Q: The target is a DUF86 domain-containing protein from Bacteroidales.

Target sequence: MREEIRNVGRLEHMLQAINVLLEYRDKYSETDIKNDPILFFGFAKHIEIIGEAAYKLTLEYKAQHKEAPWAPIEKMRHILVHGYYKIDKDSVMQVLKEDIEPLKPIIQKLFDEELEKHKDEI

Starting nanobody binder, numbered sequentially: EVQLVESGGGLVQTGGSLRLSCTASGSISSFVIMGWYRQVPGTQYELVAGIDSDGNTFYEDSVKGRFTISRDNAKNTLYLQMNSLKPEDTGMYYCAGLDAETFILSWGQGTQVTVSS

The two are predicted to dock like this:
Amino acid sequence: MREEIRNVGRLEHMLQAINVLLEYRDKYSETDIKNDPILFFGFAKHIEIIGEAAYKLTLEYKAQHKEAPWAPIEKMRHILVHGYYKIDKDSVMQVLKEDIEPLKPIIQKLFDEELEKHKDEI
Amino acid sequence: EVQLVESGGGLVQTGGSLRLSCTASGSISSFVIMGWYRQVPGTQYELVAGIDSDGNTFYEDSVKGRFTISRDNAKNTLYLQMNSLKPEDTGMYYCAGLDAETFILSWGQGTQVTVSS
């Protein structure tokens, strides 16, 4: 019943993490991100946050909004399974280079629509 | 916002030792990973040493065996013990921490280390 209102916050968390990733990707070179364990963990953690938030969206919501690639997004929550020193660096860099930027307009639109739909209840 | 303040820099002769300290304005446990970076003017920042919340440490190859990173949660302080210093270790040293809530890197203002030959 109130579960759909929680989807607004989940979309917001996805968008916040997407925006941090895009901002900080532009601040650092690919070499710095791959080879600095502290920076790398920060990037990997934000990717995980996107996937976790998408995983928590209601099944009904995701069925109604197939314009987003939910299954690939949800897999991002597993990026840190074995800690930061066992992560496949090429997979993280591929996500940063190719997968995050296309998500932003999709998630922004979904967030804006859900926020407007539920604004009187928030 | 937790702020980081470095101290302990100075002028030392080749072969000497210095101990850098970094004190957090809040709790040092606010960071999931902390580290020391250094910069020689005109170069990129270099991660020198780091320590995570589990106590695992890592070091740049050029400082292994000479530098030791540690933290003291009771004193809310991160340390870098620097032994057998070389002129090549000269630079501005920065304390940095990856925030446990935001996962964004916070930086101190730096402390100068100068190693004379």
């Amino acid at each position: 019943m109130r579960e759909e209102i929680r989807n607004v916050g989940r979309l917001e968390h996805m968008l916040q993490a997407i925006n941090v990733l895009l901002e900080y990707r532009d601040k650092y070179s690919e070499t710095d991100i791959k080879n600095d364990p502290i920076l790398f963990f920060g990037f990997a953690k934000h990717i995980e946050i996107i996937g976790e938030a998408a995983y928590k969206l209601t099944l009904e919501y995701k069925a109604q909004h197939k314009e987003a690639p939910w299954a690939p997004i949800e897999k991002m929550r597993h990026i840190l399974v074995h800690g930061y020193y066992k992560i496949d660096k090429d997979s993280v860099m591929q996500v940063l280079k190719e997968d995050i930027e296309p998500l932003k307009p999709i998630i922004q639109k979904l967030f804006d629509e859900e926020l407007e739909k539920h604004k009187d209840e928030i | 916002e937790v702020q980081l303040v470095e101290s302990g820099g100075g002028l030392v002769q080749t072969g000497g030792s210095l101990r850098l300290s970094c004190t957090a304005s809040g709790s040092i446990s606010s960071f999931v990973i902390m580290g020391w970076y250094r910069q020689v003017p005109g170069t990129q920042y270099e991660l020198v040493a780091g320590i995570d919340s589990d106590g695992n440490t890592f070091y740049e190859d050029s400082v292994k065996g000479r530098f030791t990173i540690s933290r003291d949660n009771a004193k809310n302080t991160l340390y870098l013990q620097m032994n057998s210093l070389k002129p090549e270790d000269t630079g501005m040293y920065y304390c940095a921490g990856l925030d446990a809530e935001t996962f964004i890197l916070s930086w101190g203002q730096g402390t100068q280390v100068t190693v004379s030959s």

A: All structures and outcomes here are computed, not measured, with each effect judged by comparing predicted interfaces.

Q: Round 1 tries I33->T and T102->Q in the binder. What happens?

A: I33 in CDR1 rests against target I38, F41 and Y84, while the backbone of T102 in CDR3 hydrogen-bonds to target H46. Predicted binding is much weaker, and no reliable pose emerges. Threonine may cover that hydrophobic patch poorly, though either mutation could be responsible.

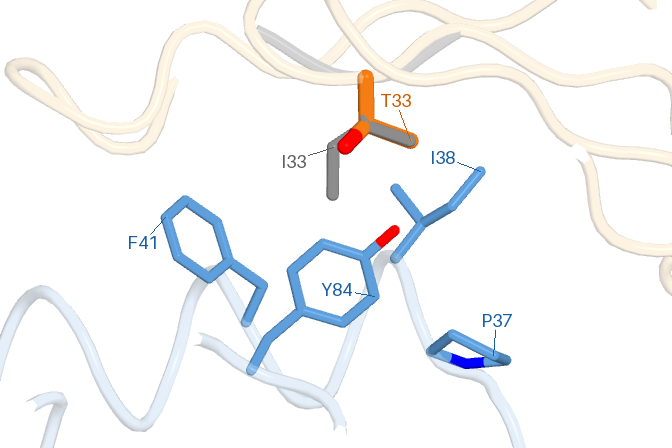
I33->T on the earlier pose, with the old side chain gray, the new one orange, and target I38, F41 and Y84 blue. Only one of the repeated predictions is pictured each time, with dashes for its possible hydrogen bonds; a bond that most other predictions lack is treated as absent in the text.

Q: What about D52->E with F103->H in round 2?

A: D52 in CDR2 touches and hydrogen-bonds to target Y84, and F103 in CDR3 lies against target F41, K45 and I49. Predicted affinity falls sharply. The binder cannot be placed with confidence, perhaps because the longer acid misses its partner or histidine is too polar.

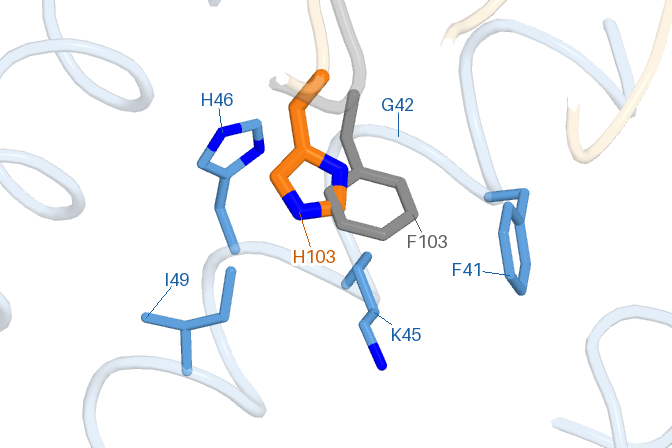
F103->H overlaid on the earlier pose, beside target F41, K45 and I49.

Q: Round 3 pairs M34->Y with F58->L. How does it fare?

A: M34 in CDR1 only grazes target I38, while F58 in CDR2 contacts target P37 and I38. The calculation disfavors the pair. Y34 stays marginal, but the binder shifts: its L58 meets target F41, Y84 and Y85, and its D52 and D54 form salt bridges with target K45. These gains apparently fail to offset losses such as framework packing against target D36.

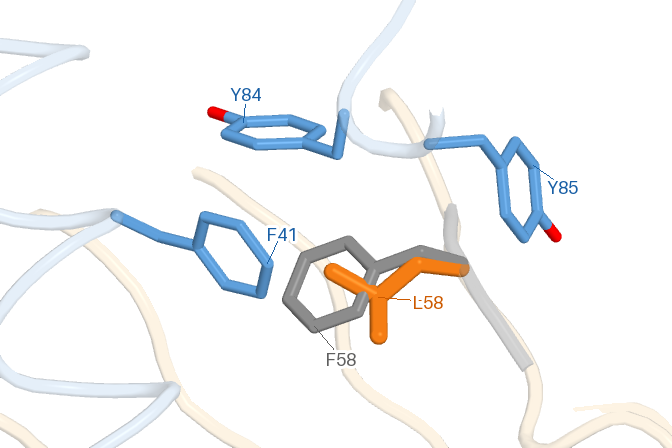
F58->L near target F41, Y84 and Y85, with the old binder overlaid on the new pose.

Q: And round 4, with D52->Y, F58->N and L105->F?

A: D52 bonds to target Y84, F58 covers target P37 and I38, and L105 in CDR3 skims target I38 and L39. This is expected to be a far weaker binder. With no dependable pose, the cause is unclear.

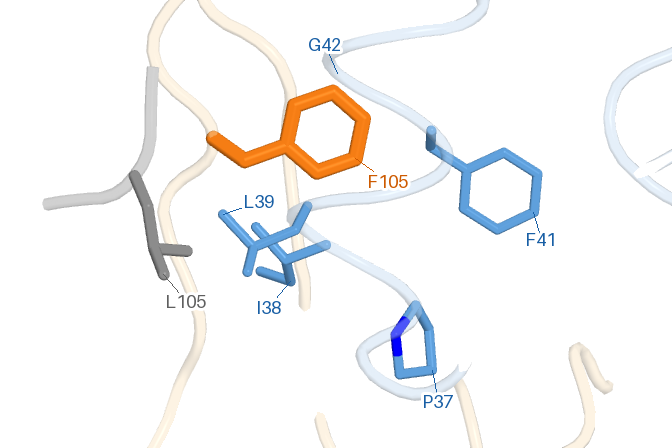
L105->F beside target I38, L39 and F41.

Q: Round 5 combines D52->N, F58->L and I104->T. What follows?

A: Besides the same two CDR2 contacts, this alters I104 in CDR3, which sits against target V20 and Y24. Predicted binding is greatly reduced. No convincing complex forms, possibly because three contact points change at once.

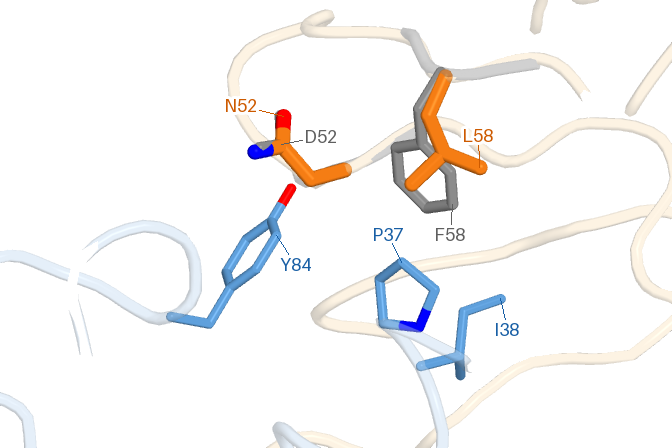
F58->L and D52->N on the earlier pose, with target P37, I38 and Y84.

Q: What does D52->K do alone in round 6?

A: It reverses the charge of the residue bonded to target Y84. Predicted affinity falls. Lysine loses that bond and merely brushes target Y85, which suggests that the short aspartate is well placed to accept a hydrogen bond from the tyrosine.

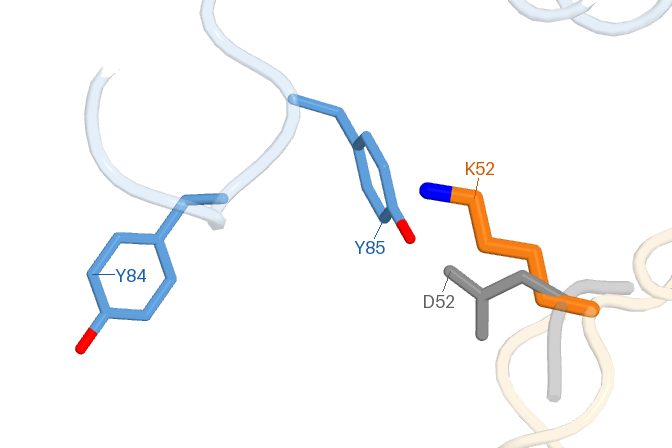
D52->K beside target Y84 and Y85.

Q: Round 7 is L98->W. What is the result?

A: L98 in CDR3 nestles against target F41 and G42. The mutation is strongly disfavored by the calculation. Tryptophan contacts target L39, G42 and F43 in a shifted pose, where binder I33 loses target I38 and binder V32 trades target F41 for H46. The large ring probably cannot fit without displacing its neighbors.

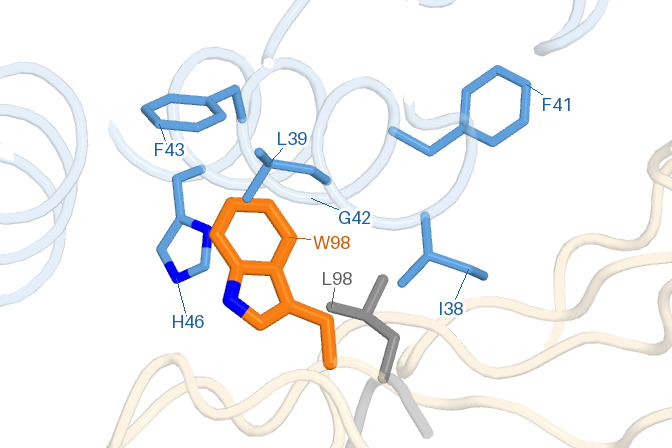
L98->W among target L39, F41, G42 and F43.

Q: How about G35->L, F58->Y and L105->F in round 8?

A: G35 in CDR1 and L105 both lie at the fringe of target I38, while F58 contacts target P37 and I38. Predicted binding is far weaker, with no trustworthy pose. Added bulk around target I38 may crowd the interface, but no single mutation can be blamed.

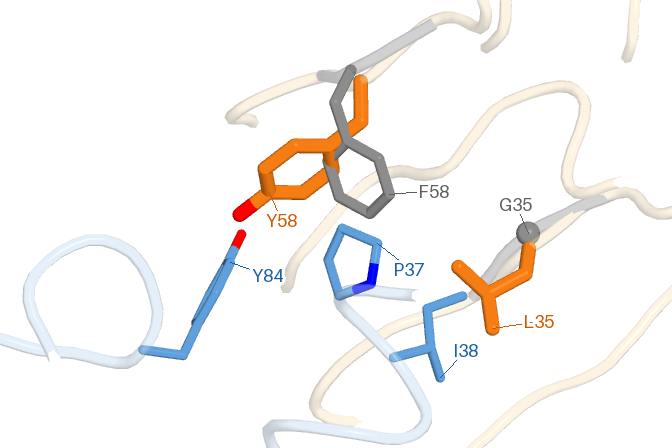
F58->Y and G35->L on the earlier pose, near target P37, I38 and Y84.

Q: Round 9 tries M34->Y with I104->W. How do they compare?

A: M34 grazes target I38, and I104 touches target V20 and Y24. The variant is expected to be a weaker binder. Tryptophan keeps both partners and adds target H46, Y34 remains peripheral, and binder L98 gains target I38, so the contacts do not explain the decline.

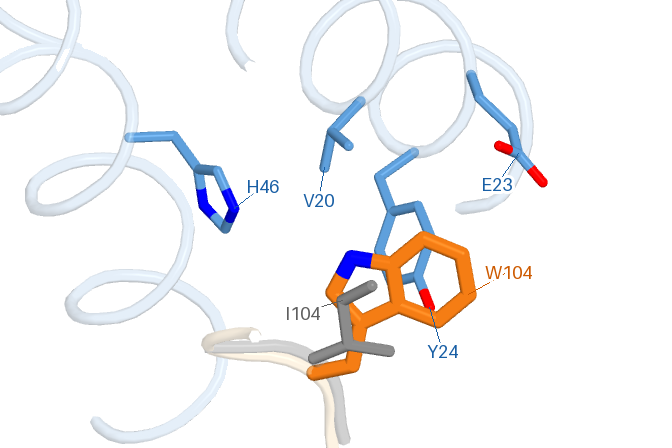
I104->W with target V20, Y24 and H46.

Q: What do D52->L and I104->L give in round 10?

A: D52 supplies the bond to target Y84, and I104 the contact with target V20 and Y24. Predicted binding is reduced, so the starting design remains the current lead. Neither leucine holds a lasting contact. As in round 6, the missing hydrogen bond plausibly contributes.

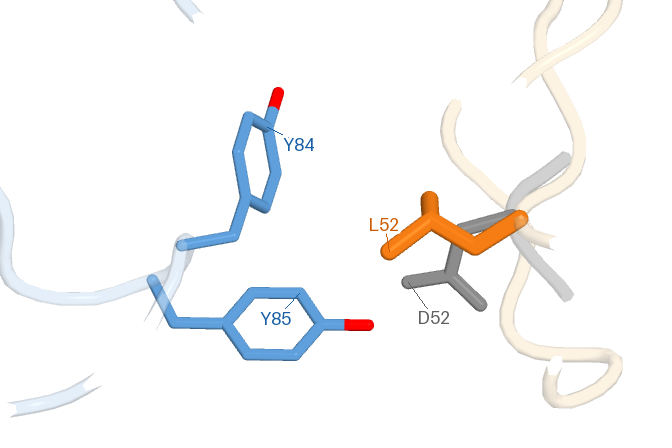
D52->L near target Y84 and Y85.

Q: What do D99->S and I104->E give in round 11?

A: D99 in CDR3 has no stable partner, while I104 lies against target V20 and Y24. Predicted affinity rises, and both mutations enter the current lead. Neither new residue consistently touches the target, but the binder repositions. Its V32 moves from target F41 to K45 and H46, and its framework Y37 hydrogen-bonds to the backbone of target I38. Relocating a negative charge within CDR3 may act indirectly, though the two effects cannot be separated.

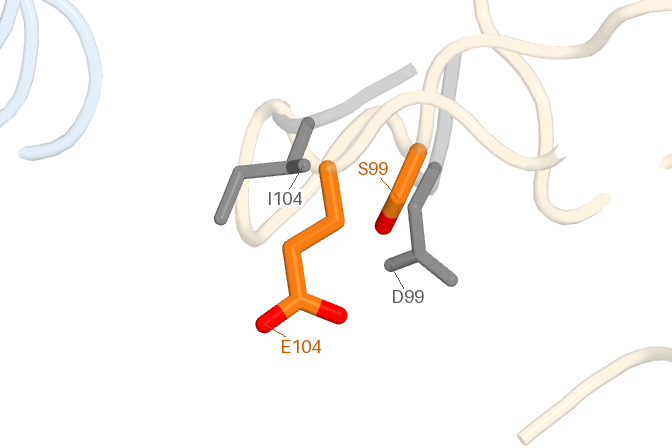
I104->E and D99->S, with the old binder overlaid on the new pose and no target residue near enough to draw.

Q: From that lead, round 12 makes V32->M, L98->N and A100->I. What happens?

A: V32 now touches target K45 and H46, L98 touches target I38 and L39, and the A100 backbone bonds to target H46. Predicted binding is much weaker. Methionine adds target I49 and the backbone bond survives, but asparagine loses target L39. That lost hydrophobic contact is a reasonable suspect.

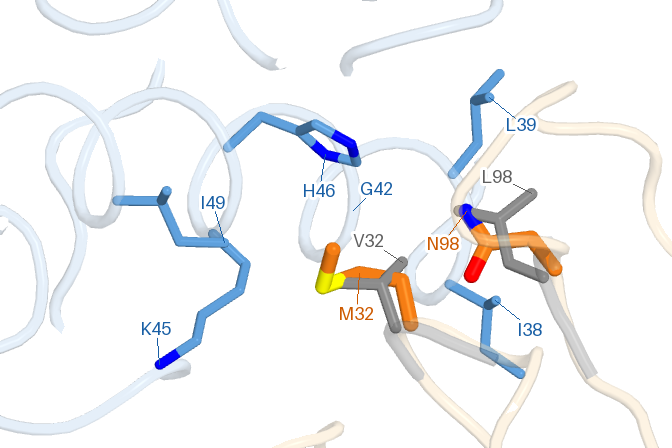
V32->M and L98->N with target I38, L39, K45, H46 and I49.

Q: And S53->G with T102->I in round 13?

A: S53 in CDR2 just reaches target K45, and the T102 backbone now bonds to target Y24. The calculation heavily disfavors this pair. Isoleucine keeps that bond, but glycine has no steady contact and binder A100 loses its bond to target H46. Altered loop shape or flexibility may matter, since these modest changes hardly explain so large a drop.

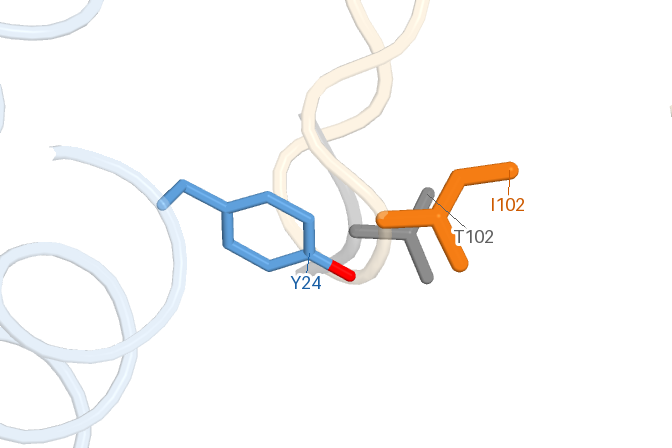
T102->I beside target Y24.

Q: Round 14 brings D54->E and F103->I. What is the effect?

A: D54 in CDR2 forms a salt bridge with target K45, near the like-charged target E48. F103 is now surrounded by target V20, Y24, L39, G42, F43 and H46. Predicted affinity falls. Glutamate scarcely reaches target K45, isoleucine loses target L39 and H46, and binder V32 loses target K45 and H46. Both the broken salt bridge and a less well filled pocket could contribute.

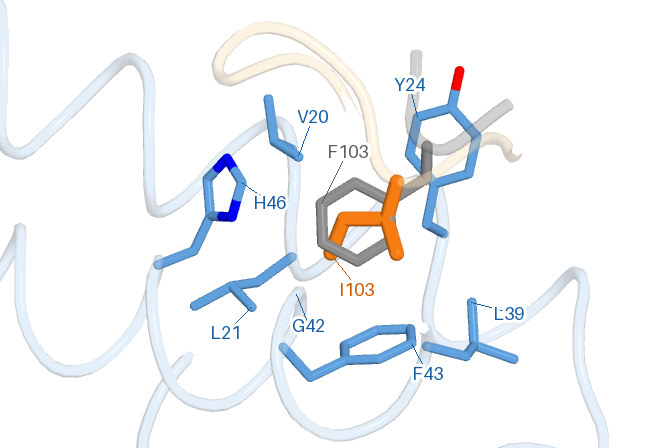
F103->I among target V20, Y24, L39, F43 and H46.

Q: Round 15 tries F58->Y by itself. How does it do?

A: In the current lead, F58 lies against target F41, Y84 and Y85. Predicted binding is improved, and the mutation is carried forward. Tyrosine keeps the same partners, so the contacts reveal no cause, though its hydroxyl may suit a partly exposed aromatic cluster. The decline in round 8 therefore probably reflects the accompanying mutations or the earlier pose.

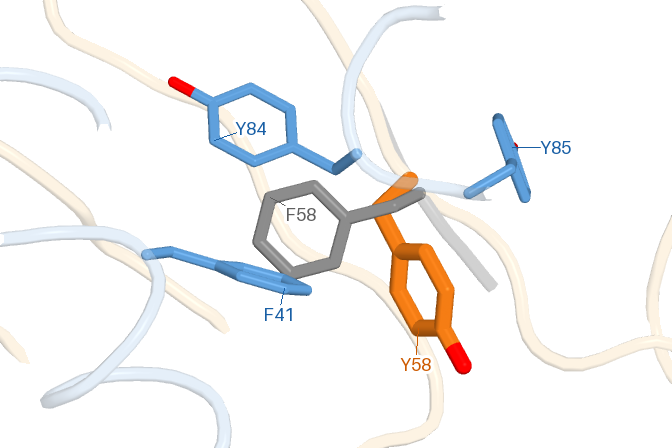
F58->Y with target F41, Y84 and Y85.

Q: What about Y58->M in round 16?

A: Y58 occupies that same aromatic cluster. Predicted binding is weaker, so tyrosine stays. Methionine reaches the same residues, but binder Y59 loses its backbone bond to target Y85, and binder L105 loses target I38. A flat ring likely steadies this region better than a flexible chain.

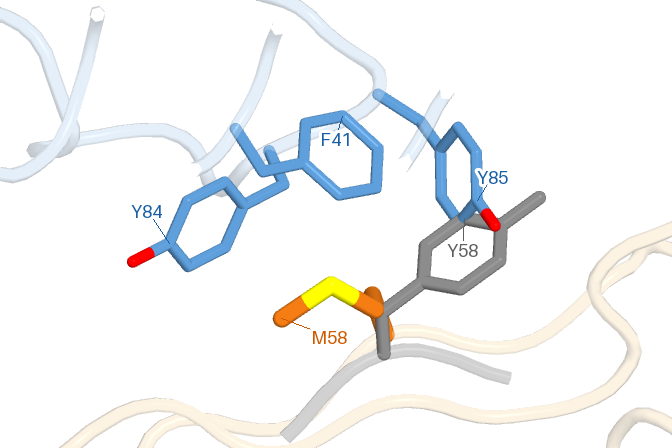
Y58->M with target F41, Y84 and Y85.

Q: Round 17 combines A96->N, T102->S and F103->Y. What comes of it?

A: A96 in CDR3 skims target I38, the T102 backbone bonds to target Y24, and F103 fills the pocket described in round 14. The calculation favors this set, and all three join the current lead.

Y103 keeps most of the ring's packing and adds hydrogen bonds to target H46 and the backbone of target G42 and F43. The S102 backbone bonds to target K27, while N96 stays marginal. Binder E104 gains a salt bridge with target K27, and the binder E101 backbone bonds to target Y24, although binder L98 loses target I38 and binder A100 its bond to target H46. The new hydroxyl is an appealing explanation, but its effect is not isolated.

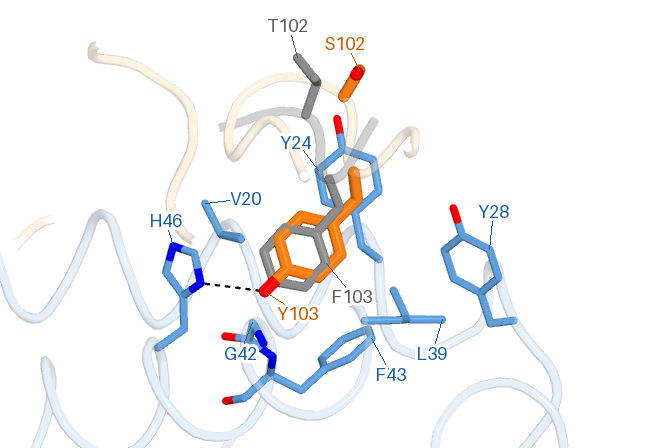
F103->Y and T102->S with target Y24, Y28, G42, F43 and H46.

Q: How do I33->R and D52->G fare in round 18?

A: I33 covers target I38, F41, G42 and Y84, while D52 has a salt bridge to target K45 and a hydrogen bond to target Y84. Predicted affinity falls steeply, leaving no credible pose. A long charged chain probably suits the hydrophobic patch poorly, and glycine can supply neither polar interaction.

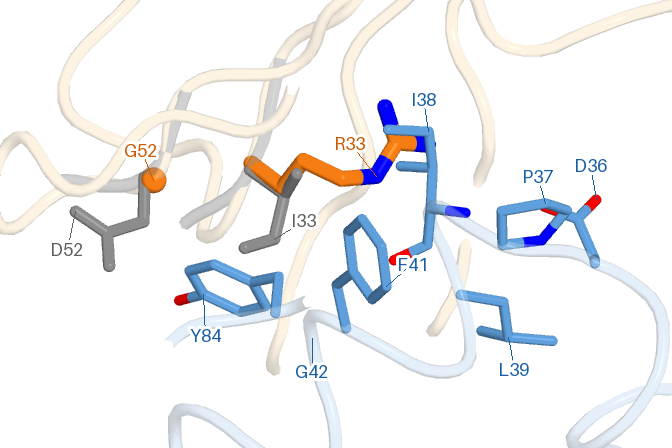
I33->R and D52->G on the earlier pose, with target I38, F41, G42 and Y84.

Q: Round 19 tries L98->N alone. What does it show?

A: L98 rests against target L39. The variant is expected to be a much weaker binder. Asparagine only brushes target I38, G42 and H46, and binder I33, Y37 and E101 also lose contacts. Together with rounds 7 and 12, this suggests a need for a medium-sized hydrophobic side chain here.

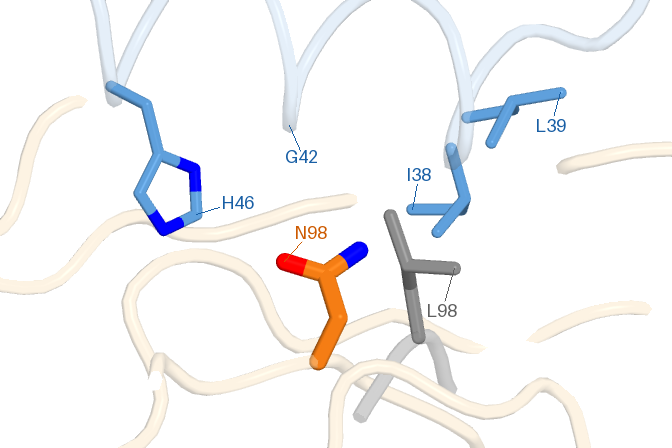
L98->N near target I38, L39, G42 and H46.

Q: Which design is best overall?

A: The lead from round 17, with far stronger predicted binding than the start. It carries F58->Y, A96->N, D99->S, T102->S, F103->Y and I104->E.

Final sequence: EVQLVESGGGLVQTGGSLRLSCTASGSISSFVIMGWYRQVPGTQYELVAGIDSDGNTYYEDSVKGRFTISRDNAKNTLYLQMNSLKPEDTGMYYCNGLSAESYELSWGQGTQVTVSS

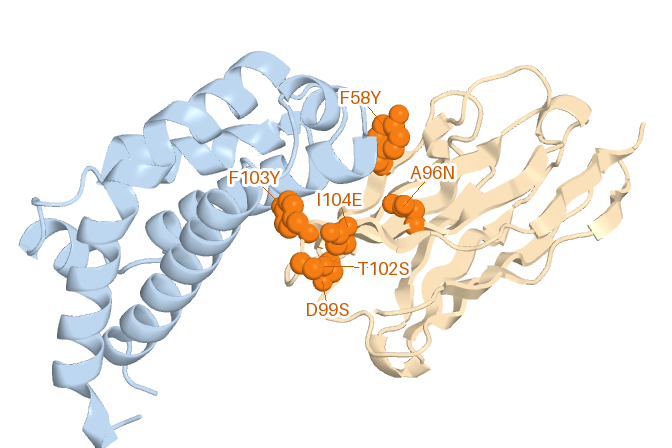
The whole final complex, with the target pale blue, the binder pale orange and side chains that differ from the start as orange spheres.

Q: What does this target want from a binder?

A: The predictions favor a snug hydrophobic center with well-placed polar contacts around it. Binder I33 and L98 provide medium-sized nonpolar side chains against target I38, L39, F41 and G42, supported by framework Y37 and L47. Binder position 58 favors an aromatic ring against target F41, Y84 and Y85, with tyrosine ahead of both phenylalanine and methionine. Binder Y103 combines packing and hydrogen bonding in the pocket around target Y24, F43 and H46.

Short acids at binder 52 and 54 pair with target K45, the former also bonding to target Y84, and binder E104 pairs with target K27. Single mutations support the preferences at binder 52, 58 and 98, while the others rest on combinations and are less certain.

The calculations argue against a bulky or polar residue at binder 98 and against replacing binder D52. More tentatively, they disfavor polar or charged residues at binder 33, smaller side chains at binder 103, and extra bulk around target I38.